A methionine flanked by two tyrosines on one helix marked the site on this target, a response regulator from Nitrososphaerota (the sequence may cover just one domain). Neighboring loops completed the surface, which faced a helical minibinder of 71 residues.

Target sequence: MINSRILLVDDDIQFLEATEYMLRYENYDVITAKNGEEAIKKYKESKPDIVLMDLKMPVMNGYEAFFKIKKENPDAKIVFTSAYTINNEEFEKAKKTGLFGLLTKPFDLNELNSIIESKN

Starting binder: MSREIIRRIFQAIRELYFLARQGGLPEYLEEVREFYKEFKDLAETDPGEEFYERALERLEELIEKVRRLAQ

The predicted pose of the binder on its target:
Amino acid sequence: MINSRILLVDDDIQFLEATEYMLRYENYDVITAKNGEEAIKKYKESKPDIVLMDLKMPVMNGYEAFFKIKKENPDAKIVFTSAYTINNEEFEKAKKTGLFGLLTKPFDLNELNSIIESKN
Amino acid sequence: MSREIIRRIFQAIRELYFLARQGGLPEYLEEVREFYKEFKDLAETDPGEEFYERALERLEELIEKVRRLAQ
Repeated sequence: MINSRILLVDDDIQFLEATEYMLRYENYDVITAKNGEEAIKKYKESKPDIVLMDLKMPVMNGYEAFFKIKKENPDAKIVFTSAYTINNEEFEKAKKTGLFGLLTKPFDLNELNSIIESKN
Repeated sequence: MSREIIRRIFQAIRELYFLARQGGLPEYLEEVREFYKEFKDLAETDPGEEFYERALERLEELIEKVRRLAQ
């Protein structure tokens, strides 16, 4: 099976590293970024199949990074990850701009696999 | 069976990091980090299923402790 390339973006380094290891154990090709600016750079360099993007990050948050990536890459598949349920104008704008999905932290492999295997 | 236990261990470790950070419990962040480092080192020795089962039990106990402290 060809494994998806995942860009994993989270400023919580310990959670990021544990998540990266888990995904690599499942044979995903994983690239990591620790903020939105790094995520934009890594996206251009690696052209990942999907981005898992934390929303609350210093320097550049996940909404800012999402819109910047989508501006240059309209087909980018970006999934937000968040500690809580979200219902605000910025999230609604992201959905209208083509947000691929949302996962609540700490999401498990079944939740992630459902999104990755979904073509919607 | 052992792959499912390993997946549950990774999920427990990730949940612990999340709970300790949300609860402002930095000593437990360090405890989880040390447990995870030791777990990775020992897991490379191919230690058998009992090792993974005990690791998961210890993580689940720590999750309950951290949940109570994070209230």

All structures and outcomes here were computed rather than measured, with each design judged at its predicted interface. Every round mutated the reference, meaning the best binder up to that point.

Round 1 changed glutamine 11 to valine and arginine 14 to histidine, both on the binder's first helix. Gln11 had hydrogen-bonded to the backbone of target Pro106 and touched Asp108. Arg14 had lain against target Phe15, Ala18, Thr19 and Met22, hydrogen-bonding to Thr19 and the Phe107 backbone. Computed binding went down, and the pair was dropped. No reliable pose emerged, perhaps because the shorter side chains could not reach the loop backbone.

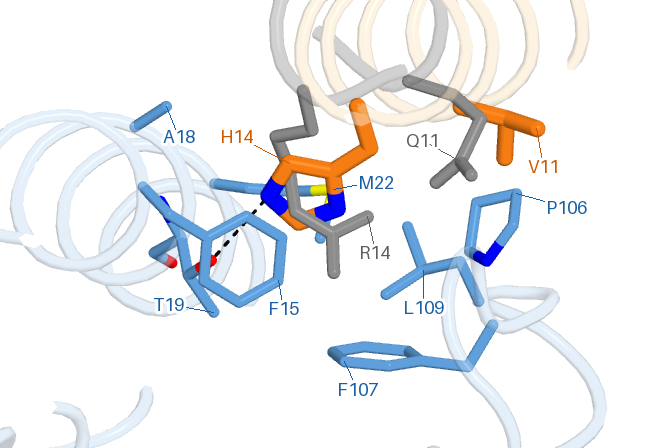
Arginine 14 to histidine and glutamine 11 to valine near target Thr19, Pro106 and Phe107, with old side chains gray, new ones orange and target residues blue. Only one of the repeated predictions is pictured each time, with dashes for its possible hydrogen bonds; the description keeps to bonds found in a majority of the models.

Round 2 paired phenylalanine 10 to methionine with phenylalanine 18 to arginine on the same helix. Phe10 had rested on target Tyr21, Met22 and Tyr25, and Phe18 on Ala83, Lys105 and Pro106. The variant was predicted to bind more weakly and was set aside. Its placement was uncertain, though a positive charge beside target Lys105 was a plausible liability.

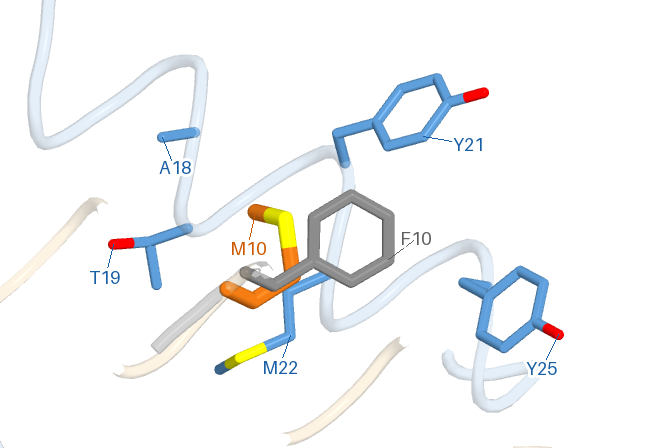
Phenylalanine 10 to methionine, overlaid on the earlier pose, near target Tyr21, Met22 and Tyr25.

In round 3, the mutations were phenylalanine 10 to tyrosine, at that same aromatic patch, and arginine 21 to aspartate. Arg21 had formed a salt bridge with target Asp12 and a hydrogen bond with Gln14. Together they were predicted to weaken binding, so neither was kept. The model found no dependable pose; an aspartate facing Asp12 may have turned attraction into repulsion.

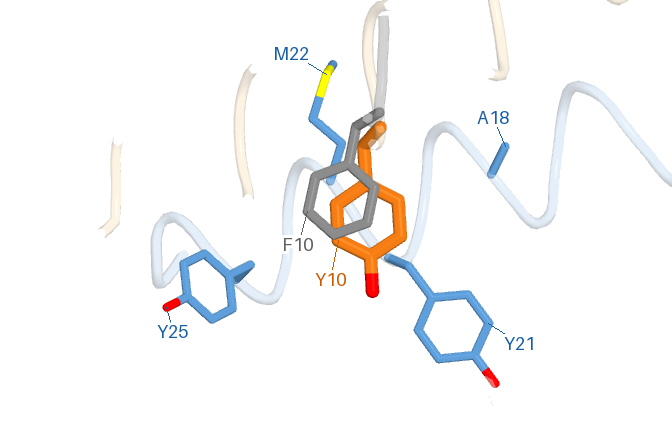
Phenylalanine 10 to tyrosine beside target Tyr21, Met22 and Tyr25.

Round 4 took arginine 3 to methionine and, on the second helix, tyrosine 36 to methionine. Arg3 had paired with target Glu26, while Tyr36 had leaned on Ala18 and Tyr21. Computed binding hardly moved, and the reference stayed. Met3 lay against target Tyr25, Met36 touched Glu17, Ala18 and Tyr21, and binder Lys40 gained a salt bridge to Glu17. These contacts may have offset the lost charge pair.

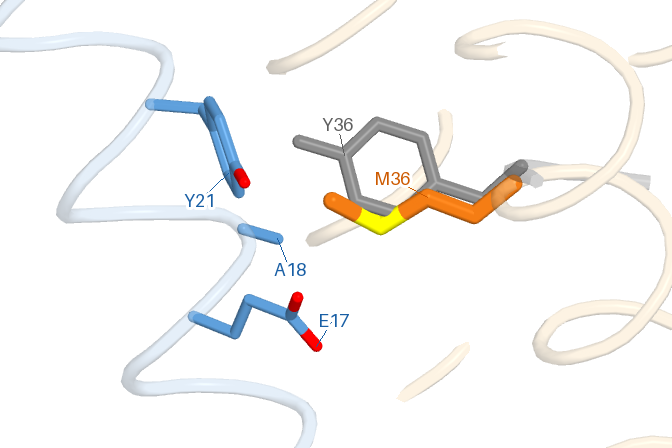
Tyrosine 36 to methionine beside target Glu17, Ala18 and Tyr21.

Round 5 combined tyrosine 17 to phenylalanine, on the first helix, with leucine 29 to arginine, on the second. Tyr17 had contacted target Gln14 and Ala18, whereas Leu29 had only grazed Gln14. Computed binding went up sharply, and this became the reference. Binder Phe17 and Phe18 both now reached target Phe15. Arg29 formed a salt bridge with target Asp12 and a hydrogen bond with Gln14, and Arg21 added a salt bridge to Asp11. Closer aromatic packing and positive charge at the acidic loop could both have helped.

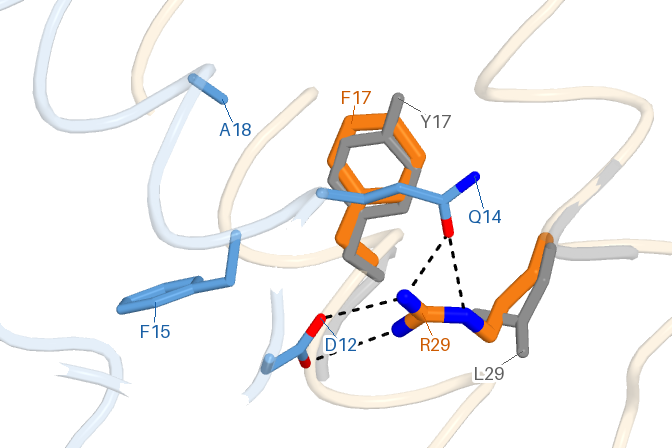
Tyrosine 17 to phenylalanine and leucine 29 to arginine with target Asp12, Gln14, Phe15 and Ala18.

Round 6 tried arginine 3 to tyrosine and phenylalanine 18 to aspartate. In the reference, Arg3 met target Tyr25 and Glu26, and Phe18 sat among Phe15, Ala83, Lys105 and Pro106. The pair was predicted to weaken binding greatly and was discarded. No trustworthy pose remained to inspect, but burying a carboxylate on that largely nonpolar patch would probably be costly.

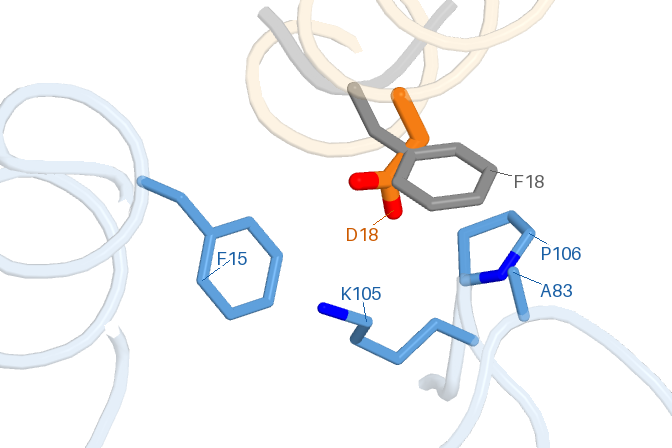
Phenylalanine 18 to aspartate near target Phe15, Ala83, Lys105 and Pro106.

Round 7 brought arginine 7 to lysine and glutamine 11 to tryptophan. On the first helix, Arg7 had made a salt bridge with target Glu26 and touched Leu109, while Gln11 had bonded to the Pro106 backbone. Computed binding fell steeply, leaving the reference in place. Lys7 retained only target Leu109, and Trp11 only Asp108. Both polar links had gone, suggesting that similar charge or extra bulk could not replace their geometry.

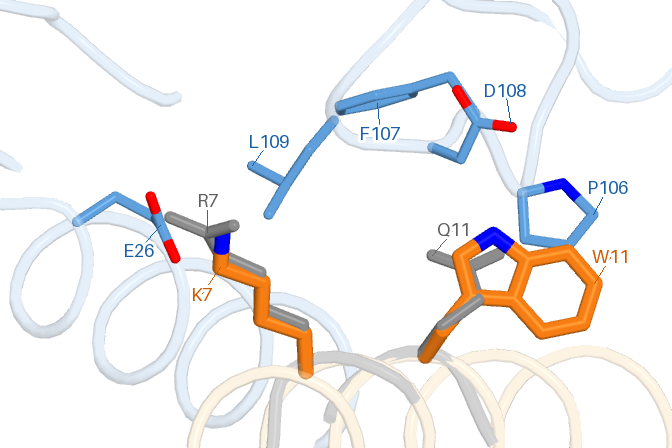
Glutamine 11 to tryptophan and arginine 7 to lysine near target Glu26, Pro106, Asp108 and Leu109.

Round 8 revisited phenylalanine 10 to methionine, now with tyrosine 36 to phenylalanine. Phe10 had covered target Tyr21, Met22 and Tyr25; Tyr36 had touched Ala18 and hydrogen-bonded to Glu17. This design was predicted to bind more tightly and became the reference. Met10 kept the same partners, while Phe36 gave up the hydrogen bond and lay against target Glu17, Ala18 and Tyr21. Better nonpolar fit around Tyr21 was a possible reason, though neither mutation could be credited alone. In hindsight, Arg18 looked the likelier problem in round 2.

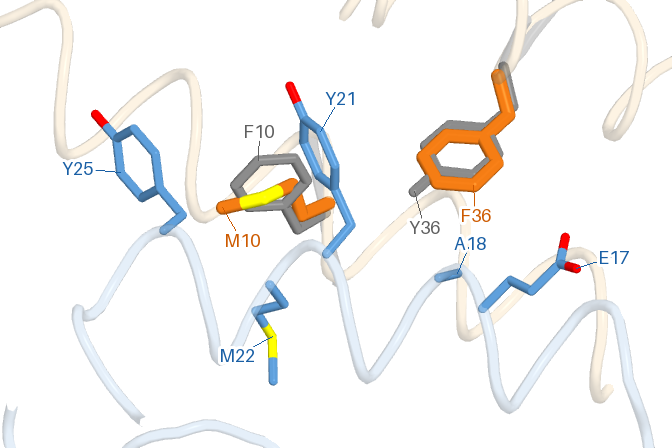
Phenylalanine 10 to methionine and tyrosine 36 to phenylalanine along target Glu17, Ala18, Tyr21, Met22 and Tyr25.

Round 9 changed isoleucine 13 to alanine and arginine 14 to glutamine. Ile13 had just brushed target Ala18, while Arg14 had spanned the target's helix and the Phe107 backbone. A large drop in computed binding followed, and the variant was rejected. Ala13 made no lasting contact, and the new glutamine held only target Phe15 and Thr19. Binder Gln11 also shifted its hydrogen bond from the Pro106 backbone to that of Leu109. Glutamine seemed too short to fill the arginine's place.

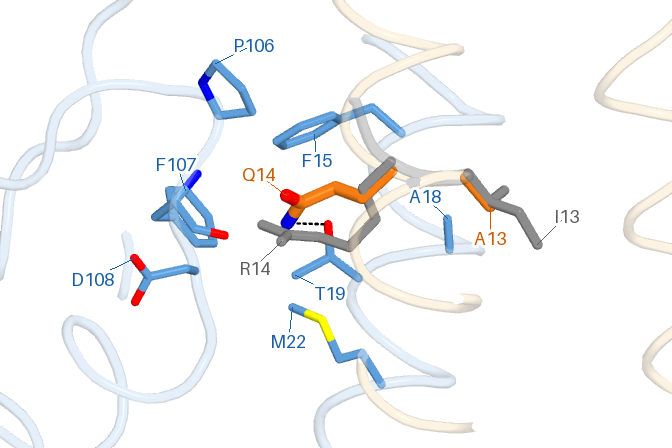
Arginine 14 to glutamine and isoleucine 13 to alanine near target Phe15, Ala18, Thr19 and Phe107.

In round 10 came phenylalanine 17 to isoleucine and arginine 33 to leucine. Phe17 had touched target Gln14, Phe15 and Ala18, and Arg33, on the second helix, had rested on Gln14. Predicted binding was about level, so the reference stood. Ile17 kept target Gln14 and Phe15, Leu33 kept Gln14, and binder Lys40 paired with Glu17. Aliphatic side chains apparently supplied enough of the packing.

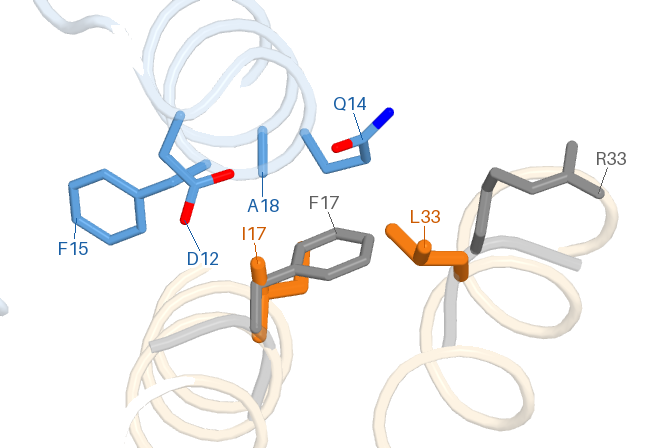
Phenylalanine 17 to isoleucine and arginine 33 to leucine near target Gln14, Phe15 and Ala18.

Round 11 joined arginine 14 to glutamine with arginine 21 to histidine. Arg14 had bonded to target Thr19 and Phe107, and Arg21 had formed salt bridges with Asp11 and Asp12. The variant was predicted to bind far more weakly and was not kept. The glutamine retained target Phe15 and the Phe107 backbone bond but lost Ala18, Thr19 and Met22, while His21 scarcely reached Asp12. Losing reach and charge at both positions probably explained the decline.

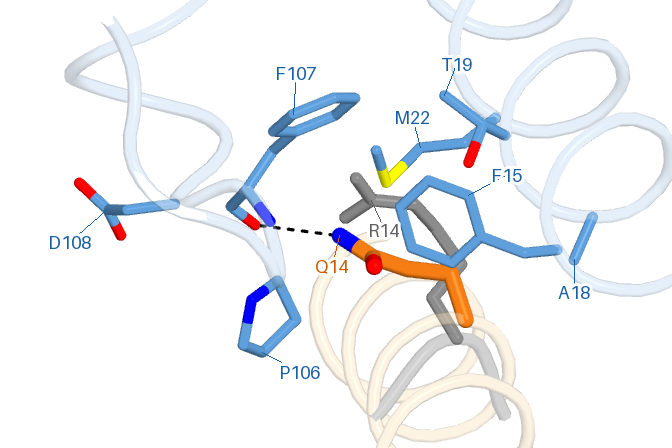
Arginine 14 to glutamine near target Phe15, Thr19, Met22 and Phe107.

Round 12 tested glutamate 15 to asparagine and phenylalanine 18 to leucine. Both first-helix residues had touched target Pro106, with Phe18 also meeting Phe15, Ala83 and Lys105. Computed binding was essentially unchanged, and the reference remained. Asn15 stayed on target Pro106, and Leu18 lost only Ala83, suggesting that nonpolar character mattered more here than a ring.

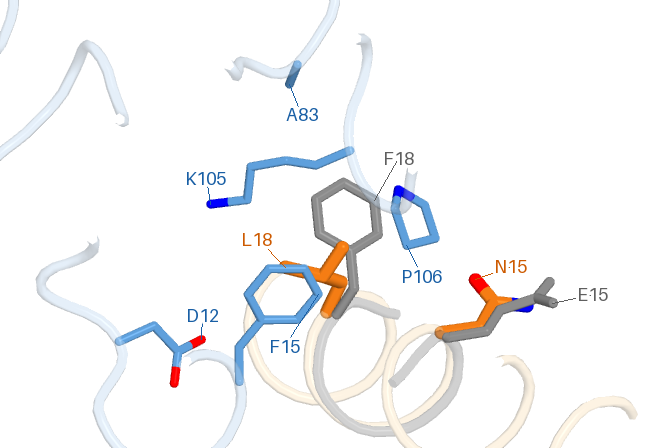
Phenylalanine 18 to leucine and glutamate 15 to asparagine near target Phe15, Lys105 and Pro106.

Round 13 made the mutations glutamine 11 to serine and arginine 14 to glutamine, at the residues that had bonded to the backbone of target Pro106 and Phe107. They were predicted to weaken binding and were dropped. Ser11 merely skimmed target Met22. The new glutamine preserved the hydrogen bonds to Thr19 and Phe107 but not the packing on Ala18 and Met22, hinting that arginine offered more than hydrogen bonds.

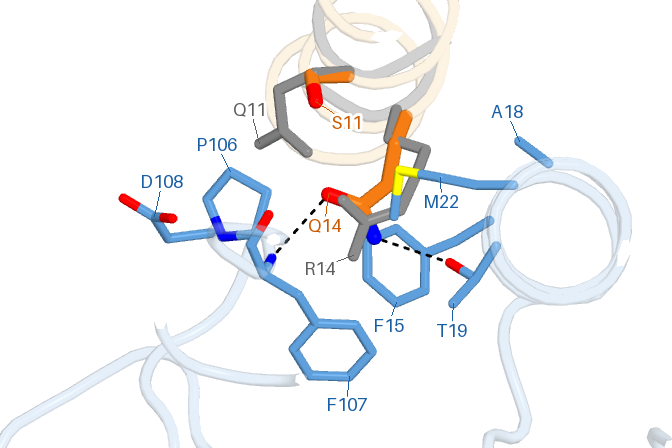
Arginine 14 to glutamine and glutamine 11 to serine near target Thr19, Met22, Pro106 and Phe107.

Round 14 took arginine 7 to glycine and methionine 10 to phenylalanine. Arg7 had engaged target Glu26 and Leu109, and Met10 had lain on Tyr21, Met22 and Tyr25. Computed binding went down, so the reference was retained. Phe10 met the same residues, but Gly7 had no persistent contact. The missing salt bridge and glycine's poor helix propensity were plausible causes, although the restored ring may have contributed.

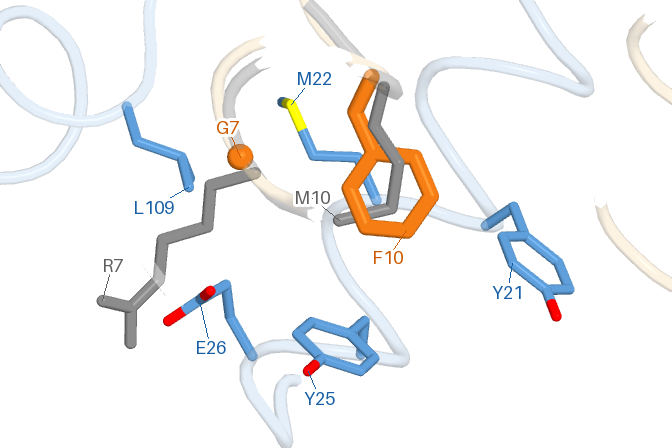
Methionine 10 to phenylalanine and arginine 7 to glycine near target Tyr21, Met22, Tyr25, Glu26 and Leu109.

Round 15 combined phenylalanine 18 to arginine with arginine 33 to lysine. Phe18 had occupied the patch between target Phe15 and Pro106, and Arg33 had touched Gln14. Predicted binding was much weaker, and the pair was discarded. The binder could not be placed with confidence. Since position 33 had accepted leucine, the charge at position 18 was the stronger suspect.

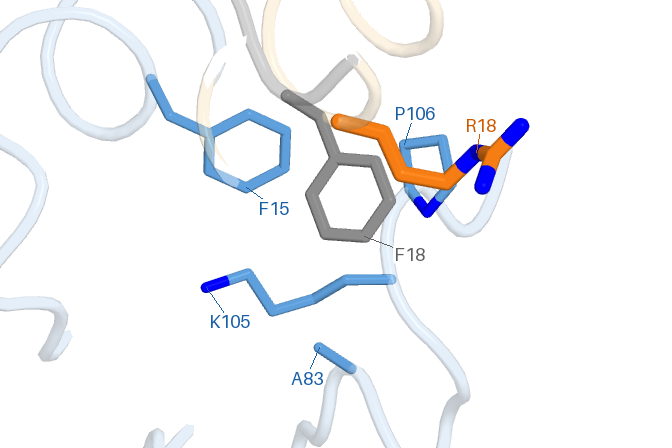
Phenylalanine 18 to arginine, overlaid on the earlier pose, near target Phe15, Ala83, Lys105 and Pro106.

Round 16 paired glutamate 15 to aspartate with phenylalanine 18 to leucine, again at the residues lying on target Pro106. Computed binding held roughly steady, and the reference did not change. The aspartate hardly reached Pro106, while Leu18 covered target Phe15, Lys105 and Pro106. Binder position 15 therefore seemed to contribute little.

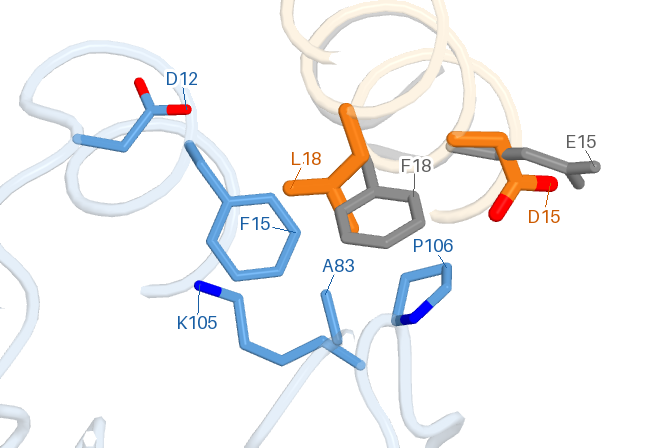
Phenylalanine 18 to leucine and glutamate 15 to aspartate near target Phe15, Lys105 and Pro106.

Round 17 changed glutamine 11 to leucine and, on the second helix, alanine 43 to lysine. Gln11 had contacted target Pro106 and Asp108, while Ala43 had lightly touched Tyr21. Computed binding dropped heavily, and neither mutation was kept. The binder adopted a different pose, with Leu11 making no stable contact and Lys43 bonding to the backbone of target Thr104 and Pro106 and pairing with Glu111. Either the lost glutamine bond or the bulkier lysine might have prompted the move.

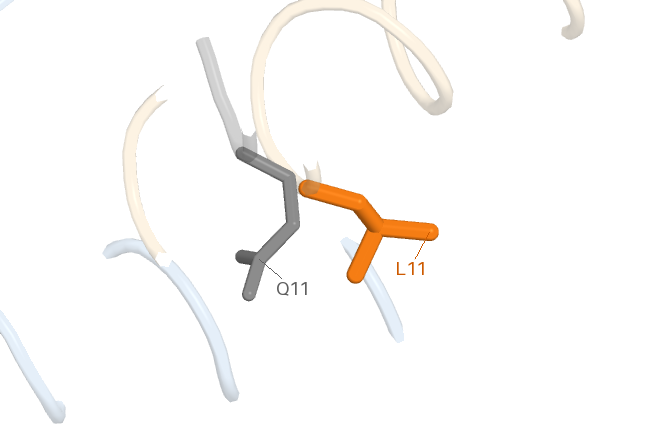
Glutamine 11 to leucine, with the old binder overlaid on the new pose.

The best design overall came from round 8. It carried phenylalanine 10 to methionine, tyrosine 17 to phenylalanine, leucine 29 to arginine and tyrosine 36 to phenylalanine. It had a confidently modelled interface and was predicted to bind far more tightly than the start.

Final binder: MSREIIRRIMQAIRELFFLARQGGLPEYREEVREFFKEFKDLAETDPGEEFYERALERLEELIEKVRRLAQ

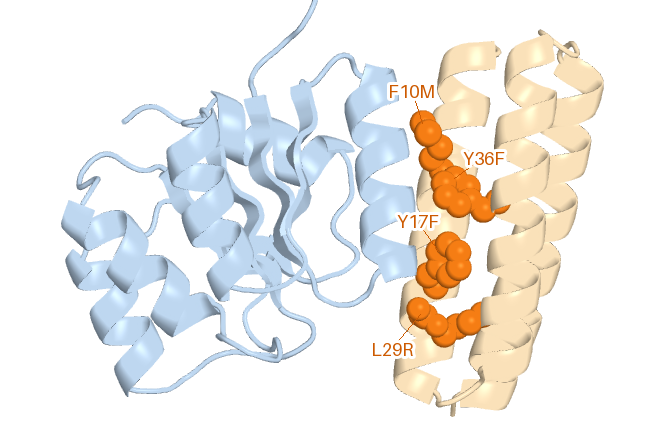
The final complex, with the target pale blue, the binder pale orange and side chains that differ from the start as orange spheres.

Although mutations always came in pairs, the predictions consistently favored binder Arg14, packed on the target's helix and bonded to Thr19 and Phe107, and Gln11, bonded to the Pro106 backbone. They also favored arginines facing the target's acidic residues: Arg7 at Glu26, and Arg21 and Arg29 at the Asp11 and Asp12 loop. Nonpolar side chains suited the rest, with binder Met10 and Phe36 around target Tyr21, and with phenylalanine or isoleucine at 17 and phenylalanine or leucine at 18 against target Phe15. Binder positions 3, 15 and 33 appeared more permissive. The predictions argued against charge at position 18, replacing Gln11, and shortening the arginines at 7, 14 and 21.